The starting design is an antibody Fv that rests its heavy and light chain loops on the strands and loops of its target, a cyclophilin-like domain-containing protein from Bacillota. Every structure and outcome here is a model's prediction, not an experimental result.

Target: MENNMDESMPEESAAIRMTIENIPVRITWEDNESVTALRELARKEPIQIHMSMYGGFEQVGPIGTSLPRDDAETTTSAGDIVLYSGNQLVVFYGSNSWAYTRLGRITDKTKEDLSELLGNGDVTITIQTD

Starting design: VH: QVQLVQSGAEVKKPGSSVKVSCKASGGNISKFFISWVRQAPGQGLEYLGYILAKADDTNYNEKFKGRVTITADKSTSTAYMELSSLRSEDTAVYYCARRPMGTEPGTGALDVWGQGTMVTVSS VL: DVVMTQSPLSLPVTLGQPASISCRSSQSLLFIDGINLLNWFQQRPGQSPRRLIYKASNRDSGVPDRFSGSGSGTDFTLKISRVEAEDVGVYYCMQSLKVPYTFGQGTKLEIK

Folding the sequences together gives this model.
Amino acid sequence: MENNMDESMPEESAAIRMTIENIPVRITWEDNESVTALRELARKEPIQIHMSMYGGFEQVGPIGTSLPRDDAETTTSAGDIVLYSGNQLVVFYGSNSWAYTRLGRITDKTKEDLSELLGNGDVTITIQTD
Amino acid sequence: QVQLVQSGAEVKKPGSSVKVSCKASGGNISKFFISWVRQAPGQGLEYLGYILAKADDTNYNEKFKGRVTITADKSTSTAYMELSSLRSEDTAVYYCARRPMGTEPGTGALDVWGQGTMVTVSS
Amino acid sequence: DVVMTQSPLSLPVTLGQPASISCRSSQSLLFIDGINLLNWFQQRPGQSPRRLIYKASNRDSGVPDRFSGSGSGTDFTLKISRVEAEDVGVYYCMQSLKVPYTFGQGTKLEIK
Repeated sequence: MENNMDESMPEESAAIRMTIENIPVRITWEDNESVTALRELARKEPIQIHMSMYGGFEQVGPIGTSLPRDDAETTTSAGDIVLYSGNQLVVFYGSNSWAYTRLGRITDKTKEDLSELLGNGDVTITIQTD
Repeated sequence: QVQLVQSGAEVKKPGSSVKVSCKASGGNISKFFISWVRQAPGQGLEYLGYILAKADDTNYNEKFKGRVTITADKSTSTAYMELSSLRSEDTAVYYCARRPMGTEPGTGALDVWGQGTMVTVSS
Repeated sequence: DVVMTQSPLSLPVTLGQPASISCRSSQSLLFIDGINLLNWFQQRPGQSPRRLIYKASNRDSGVPDRFSGSGSGTDFTLKISRVEAEDVGVYYCMQSLKVPYTFGQGTKLEIK
């Protein structure tokens, strides 16, 4: 006996939202396997990451699991969001060059805004879906 | 093998500016950060800031923000540090030092140093 | 800024004997993946600083194995197992976690 189950997949268009402390940011997300996996992780429950400032240009923190990665040598700028080593979220307020997988870019903040938001102490970032 | 070669000693009057150069050879300045560090006579080391020439991105020690400007000329593989409104306490040896791009965190911080440039501020 | 404190500031040592230098930071230097962002430099008389140790315990290329670094978090140590005449100079620890990078006061090593 065959069951024709139309398995409903989660809406791939479900928006991923990010807040830095209590401030929401607008992001253009990449269309790749890493972001797909991040969306699915956040759909199950919100991801809260305690970040650490590093180097004068980034905040970095553990996602809590490894995501698919497709690393390439990448020179970042303020607003870039990347995956480091498959398991670390990185949000830039300056520049670095390393092997990263791109996740997205913050589009509603200037470099000055990002420096103020991300450059004055470690922050907590929350990632969730609608 | 990367080498950093700095400009020669300078004698300056209070209130003037100094601009020290740091030329990279055996490597491309667009491949690393250039940091600037100074050492007053008989004293320790003090960090001024850095530039990533590839992105024209700078970060300055707040103590010197407003008086220090770090720039780079990729075509000549040379970084510059300019310190304005000089005072006698700015008398020091000024070093450039690098952090290469594309290294693991912590492996490259100030791994190659220039020979130093003595800047003397006196009336 | 992260404050780095070295001890001792003056270290007279008999040739061939061990030496030990302590460095303490005002904040933890522990970064992701268990990496401590603590560096050691040697400055011989009249010379530029030379990096000896990075990530608390990794020797740079060409650094003799009589130099070793240890520690984690806020407390770090540089050891020289057998001091040689060429080891005379000032030793600095430096944190590279946050900008500005900050240095300890320096430890002047002399042969007595």

Binder residues carry H: for the heavy chain or L: for the light, numbered sequentially along each chain; target residues have no prefix. The light chain gathers around M53, Y54 and G55. H:F33 lies against F57 and N96, H:D57 forms a salt bridge with K111, and CDR-H3 runs past S97, W98 and Y84. Each mutant is compared with the parent sequence, the best design so far.

Introduce R to K at position H:99 and E to D at H:104, and predicted binding stays about the same. The lysine loses arginine's hydrogen bond to N96, and the shorter aspartate only grazes W98, where glutamate packs. Both charges survive, and the exact contacts seem dispensable. The parent sequence stands.

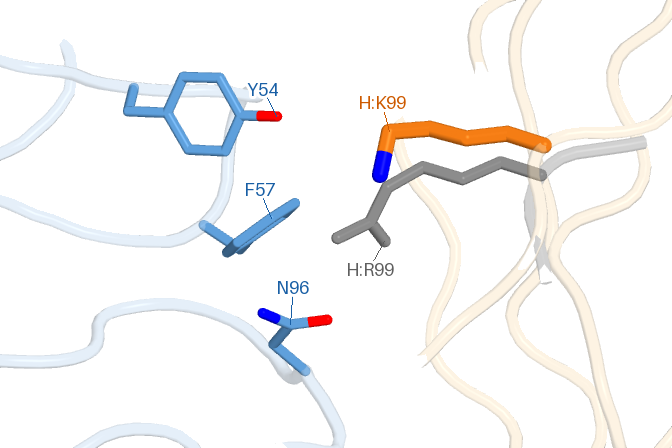
R to K at H:99 near Y54, F57 and N96, with the old side chain gray, the new one orange and target residues blue. Dashes in these pictures mark polar contacts in a single prediction; a bond that most other predictions lack is treated as absent in the text.

The predicted effect of F to S at position H:33 is severely detrimental. The ring covers F57 and N96, whereas the serine mutant cannot be placed reliably on the target. A small hydroxyl probably cannot replace that broad packing surface.

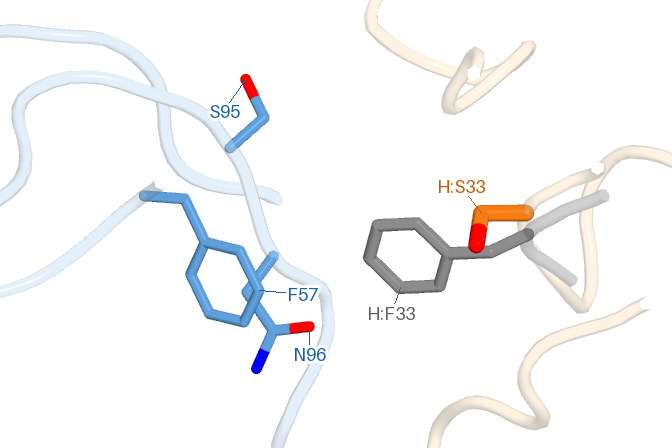
F to S at H:33, with F57, S95 and N96.

With E to F at position H:104, modelled binding is enhanced. Glutamate lies against W98; phenylalanine instead meets V60, Y84 and Q88, a largely nonpolar patch that plausibly suits a ring. Hydrogen bonds shift too, H:K54 moving from T75 to S97 and H:R99 from N96 to the G55 backbone. This mutant becomes the parent sequence.

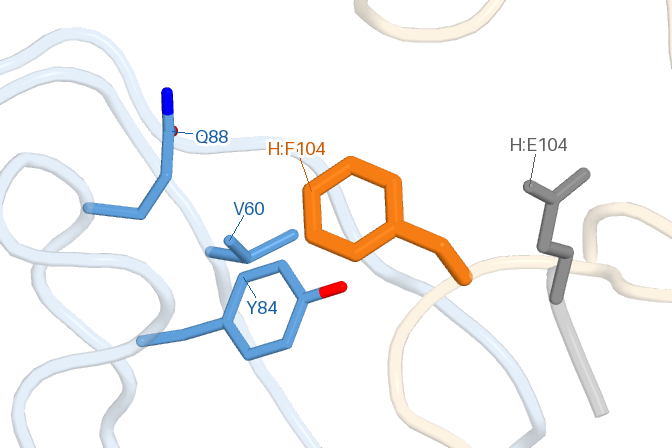
E to F at H:104 beside V60, Y84 and Q88, with the old binder laid onto the new pose.

Following R to G at position H:99 and M to F at H:101, the target is expected to be bound far worse. Glycine gives up arginine's packing and hydrogen bond at G55, while H:101 trades packing against S97 for a backbone hydrogen bond to Y54. The loop appears to rearrange, and either substitution could be responsible.

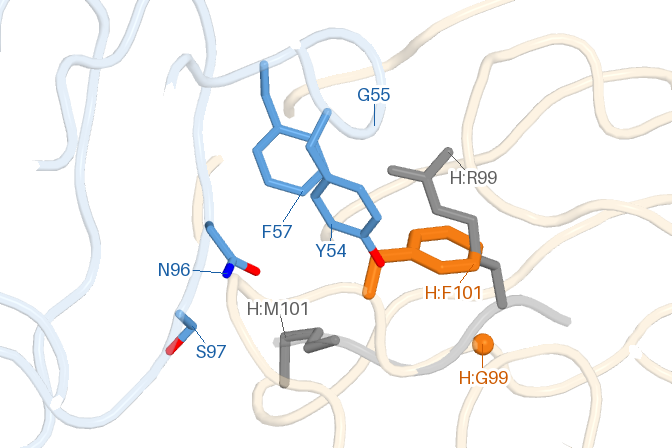
R to G at H:99 and M to F at H:101, with Y54, G55 and S97.

Introduce T to L at position H:107, and you get a decline in predicted binding. Neither residue touches the target steadily. The effect may be indirect, since hydrogen bonds from H:Y50 to the G56 backbone and from H:K54 to S97 disappear.

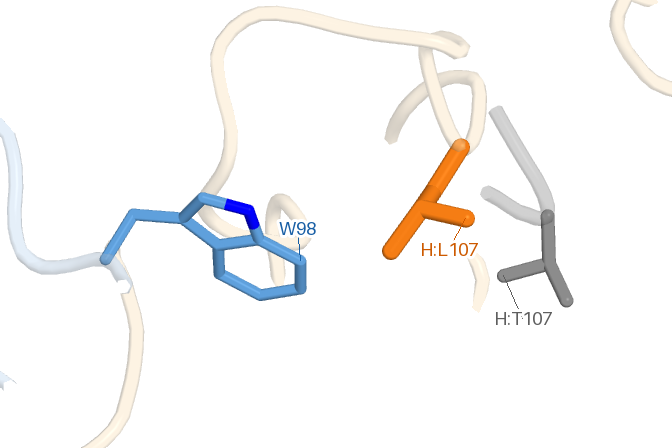
T to L at H:107, with W98.

The computed effect of M to S at position H:101 with I to T at L:32 is strongly unfavorable. Serine replaces packing against S97 with a hydrogen bond to its backbone, and threonine brushes S52 instead of V60 and Q88. Both shed nonpolar surface, which may outweigh the new bond.

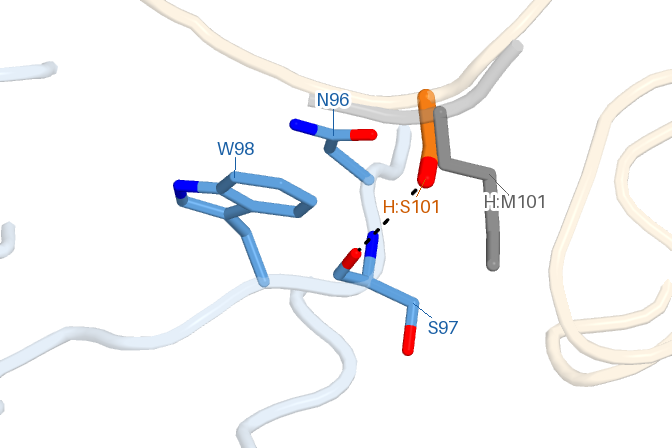
M to S at H:101, with N96, S97 and W98.

With T to S at position H:103 and P to G at H:105, predicted binding is diminished. Threonine hydrogen-bonds to E58 and Y100 and nestles against E58, V60 and Y84; serine instead bonds to Y84 and lies against it and W98. Glycine loses proline's light touch on Y54 and may loosen the loop.

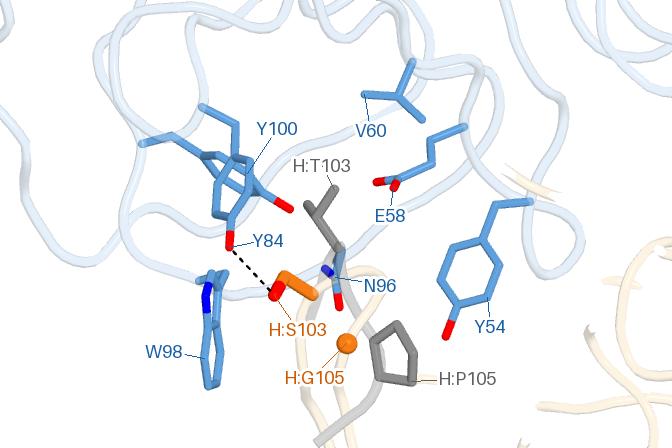
T to S at H:103 and P to G at H:105, with Y54, E58, Y84 and Y100.

Following Y to N at position H:50, the target is predicted to be held far more weakly. Tyrosine hydrogen-bonds to the G56 backbone, which asparagine is probably too short to reach. No dependable binding arrangement emerges for the mutant.

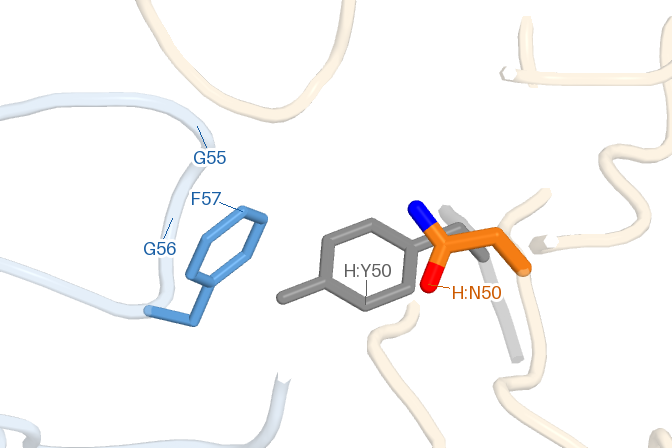
Y to N at H:50, with G55, G56 and F57.

Introduce T to V at position H:103 and F to Y at L:31, and modelled binding falls steeply. Valine lacks the hydroxyl that bonds to E58 and Y100, while tyrosine adds one to a ring packed among S52, Y54 and V60. Either could disturb the fit, but the mutant's placement is too uncertain to tell.

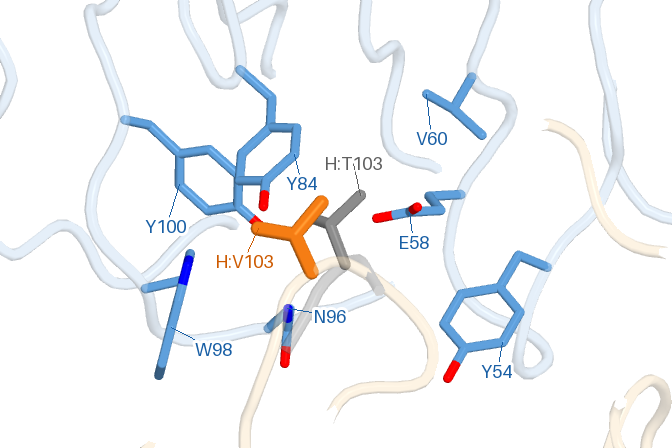
T to V at H:103, with E58, V60, Y84 and Y100.

The effect of G to Y at position H:102 on predicted binding is very detrimental. Glycine's backbone hydrogen bond to N96 gives way to packing against E73, S97 and W98, and H:R99 leaves G55 for N96. The added bulk seems to win its contacts by displacing the loop.

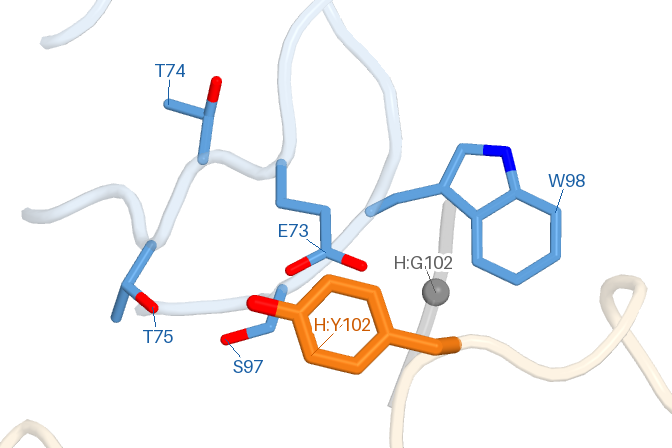
G to Y at H:102 beside E73, S97 and W98, with the old binder laid onto the new pose.

With R to H at position H:99 and I to V at L:32, computed binding is enhanced. Histidine exchanges arginine's G55 contacts for a hydrogen bond to Y54 and packing against F57, so a compact polar ring may suit these aromatic neighbors. Valine settles onto V60, which isoleucine only skims, while H:Y50 gains F57 and L:F31 gains M53. The credit cannot be divided, and both substitutions enter the parent sequence.

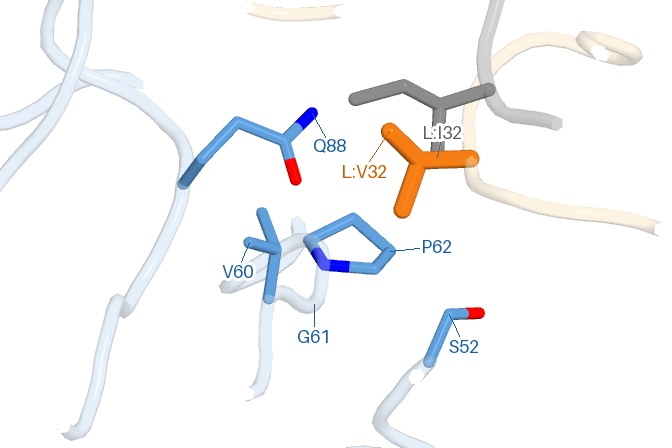
I to V at L:32, with S52, V60 and Q88.

Following T to Y at position H:58 and V to T at L:99, the target is expected to be bound worse. H:58 keeps its backbone hydrogen bond to K111, and L:99 still grazes G55 and G56. The cost may lie nearby, where H:Y50 leaves F57 and H:N59 loses its bond to the G56 backbone.

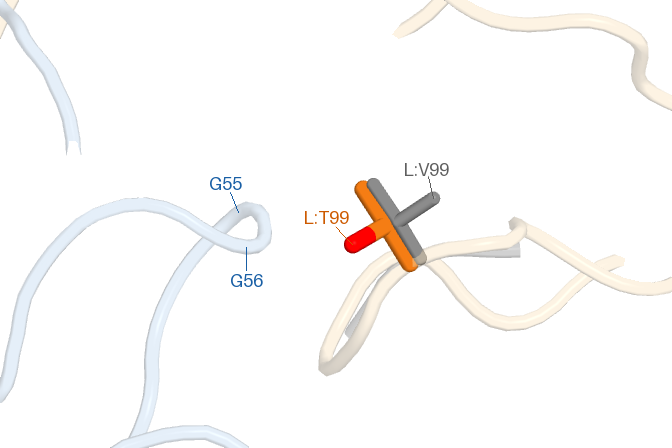
V to T at L:99, with G55 and G56.

Introduce L to S at position H:52, and you get a large predicted decline. Leucine rests on S95 and N96; serine makes no lasting contact, and H:Y50 also slips off F57. Even polar target residues appear to offer useful packing to a nonpolar side chain.

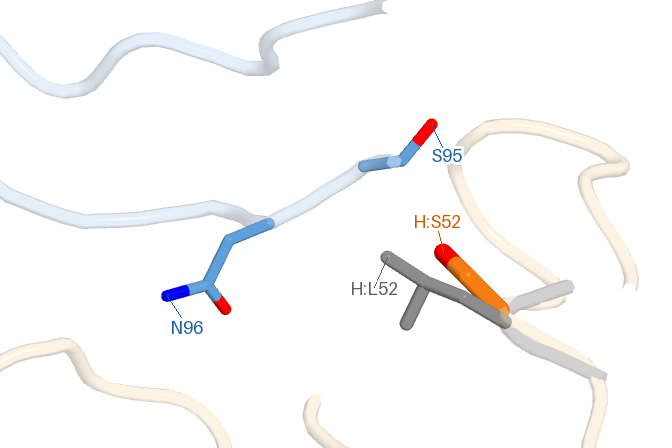
L to S at H:52, with S95 and N96.

The modelled effect of D to G at position H:57 is sharply unfavorable. Aspartate packs against S95, hydrogen-bonds to its backbone and pairs with the positive K111. Glycine retains only a faint touch on S95, and neighboring contacts lapse too, suggesting that the carboxylate anchors this edge.

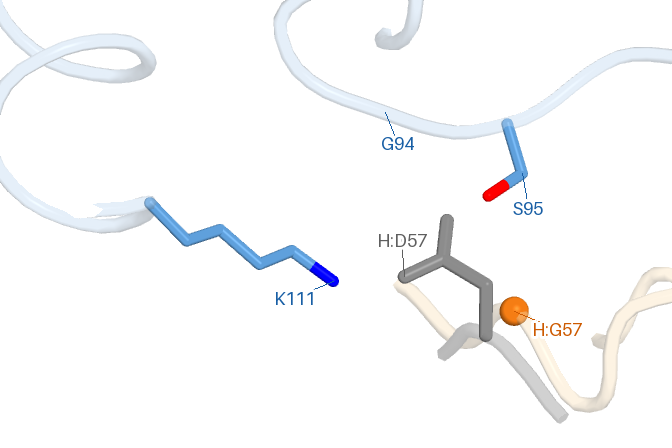
D to G at H:57, with G94, S95 and K111.

With T to M at position H:103, predicted binding is greatly diminished. In this parent sequence threonine only brushes Y54 and W98. Methionine lies against G55 and F57, its backbone bonding to Y54 and N96, but H:G102 loses N96 and H:Y50 loses F57. The longer side chain probably intrudes on its neighbors.

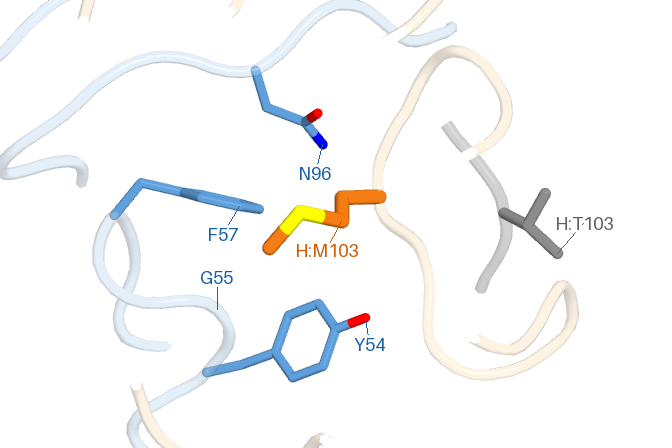
T to M at H:103 beside Y54, G55, F57 and N96, with the old binder laid onto the new pose.

Following S to N at position L:96, the target is predicted to be bound better. Both residues make the same backbone-to-backbone hydrogen bond with G55, so the contacts do not explain the gain. The substitution joins the parent sequence.

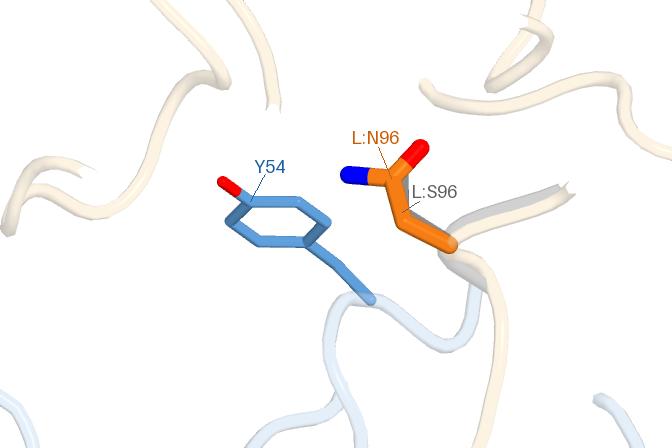
S to N at L:96, with Y54.

Introduce M to F at position H:101 alone, and computed binding declines. The ring keeps methionine's contact with S97 and adds W98, but H:Y50 parts from F57. A rigid ring may fit less readily than flexible methionine.

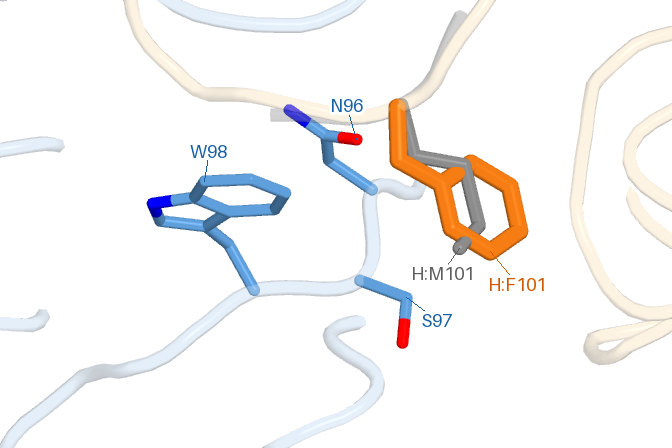
M to F at H:101, with N96, S97 and W98.

The best design therefore carries R to H at H:99, E to F at H:104, I to V at L:32 and S to N at L:96. It is predicted to bind far better than the start, with a confidently modelled interface.

Final design: VH: QVQLVQSGAEVKKPGSSVKVSCKASGGNISKFFISWVRQAPGQGLEYLGYILAKADDTNYNEKFKGRVTITADKSTSTAYMELSSLRSEDTAVYYCARHPMGTFPGTGALDVWGQGTMVTVSS VL: DVVMTQSPLSLPVTLGQPASISCRSSQSLLFVDGINLLNWFQQRPGQSPRRLIYKASNRDSGVPDRFSGSGSGTDFTLKISRVEAEDVGVYYCMQNLKVPYTFGQGTKLEIK

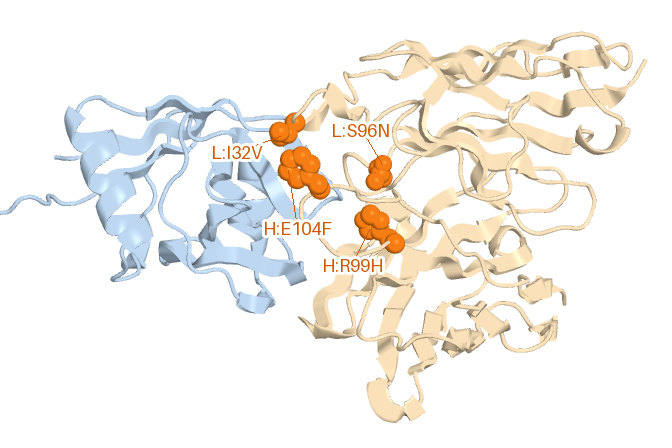
The final complex, with the target pale blue, the binder pale orange and side chains that differ from the start as orange spheres.

The predictions favor aromatic side chains at H:33 and H:50 against F57, and phenylalanine at H:104 against Y84. Along S95 to S97 they favor leucine at H:52, methionine at H:101 and an aspartate at H:57 that also pairs with K111. CDR-H3 does best with glycine at H:102 and threonine at H:103, which bonds to E58 and Y100 in the final model. Histidine at H:99 by Y54 and valine at L:32 on V60 are favored as a pair. L:F31 covers S52 to Y54, and the backbones of L:96 and L:97 hold G55, with asparagine preferred at L:96.

The predictions argue against shrinking the anchors at H:33, H:50, H:52 and H:57, and against adding bulk from H:101 to H:103, where new contacts come at the expense of existing ones.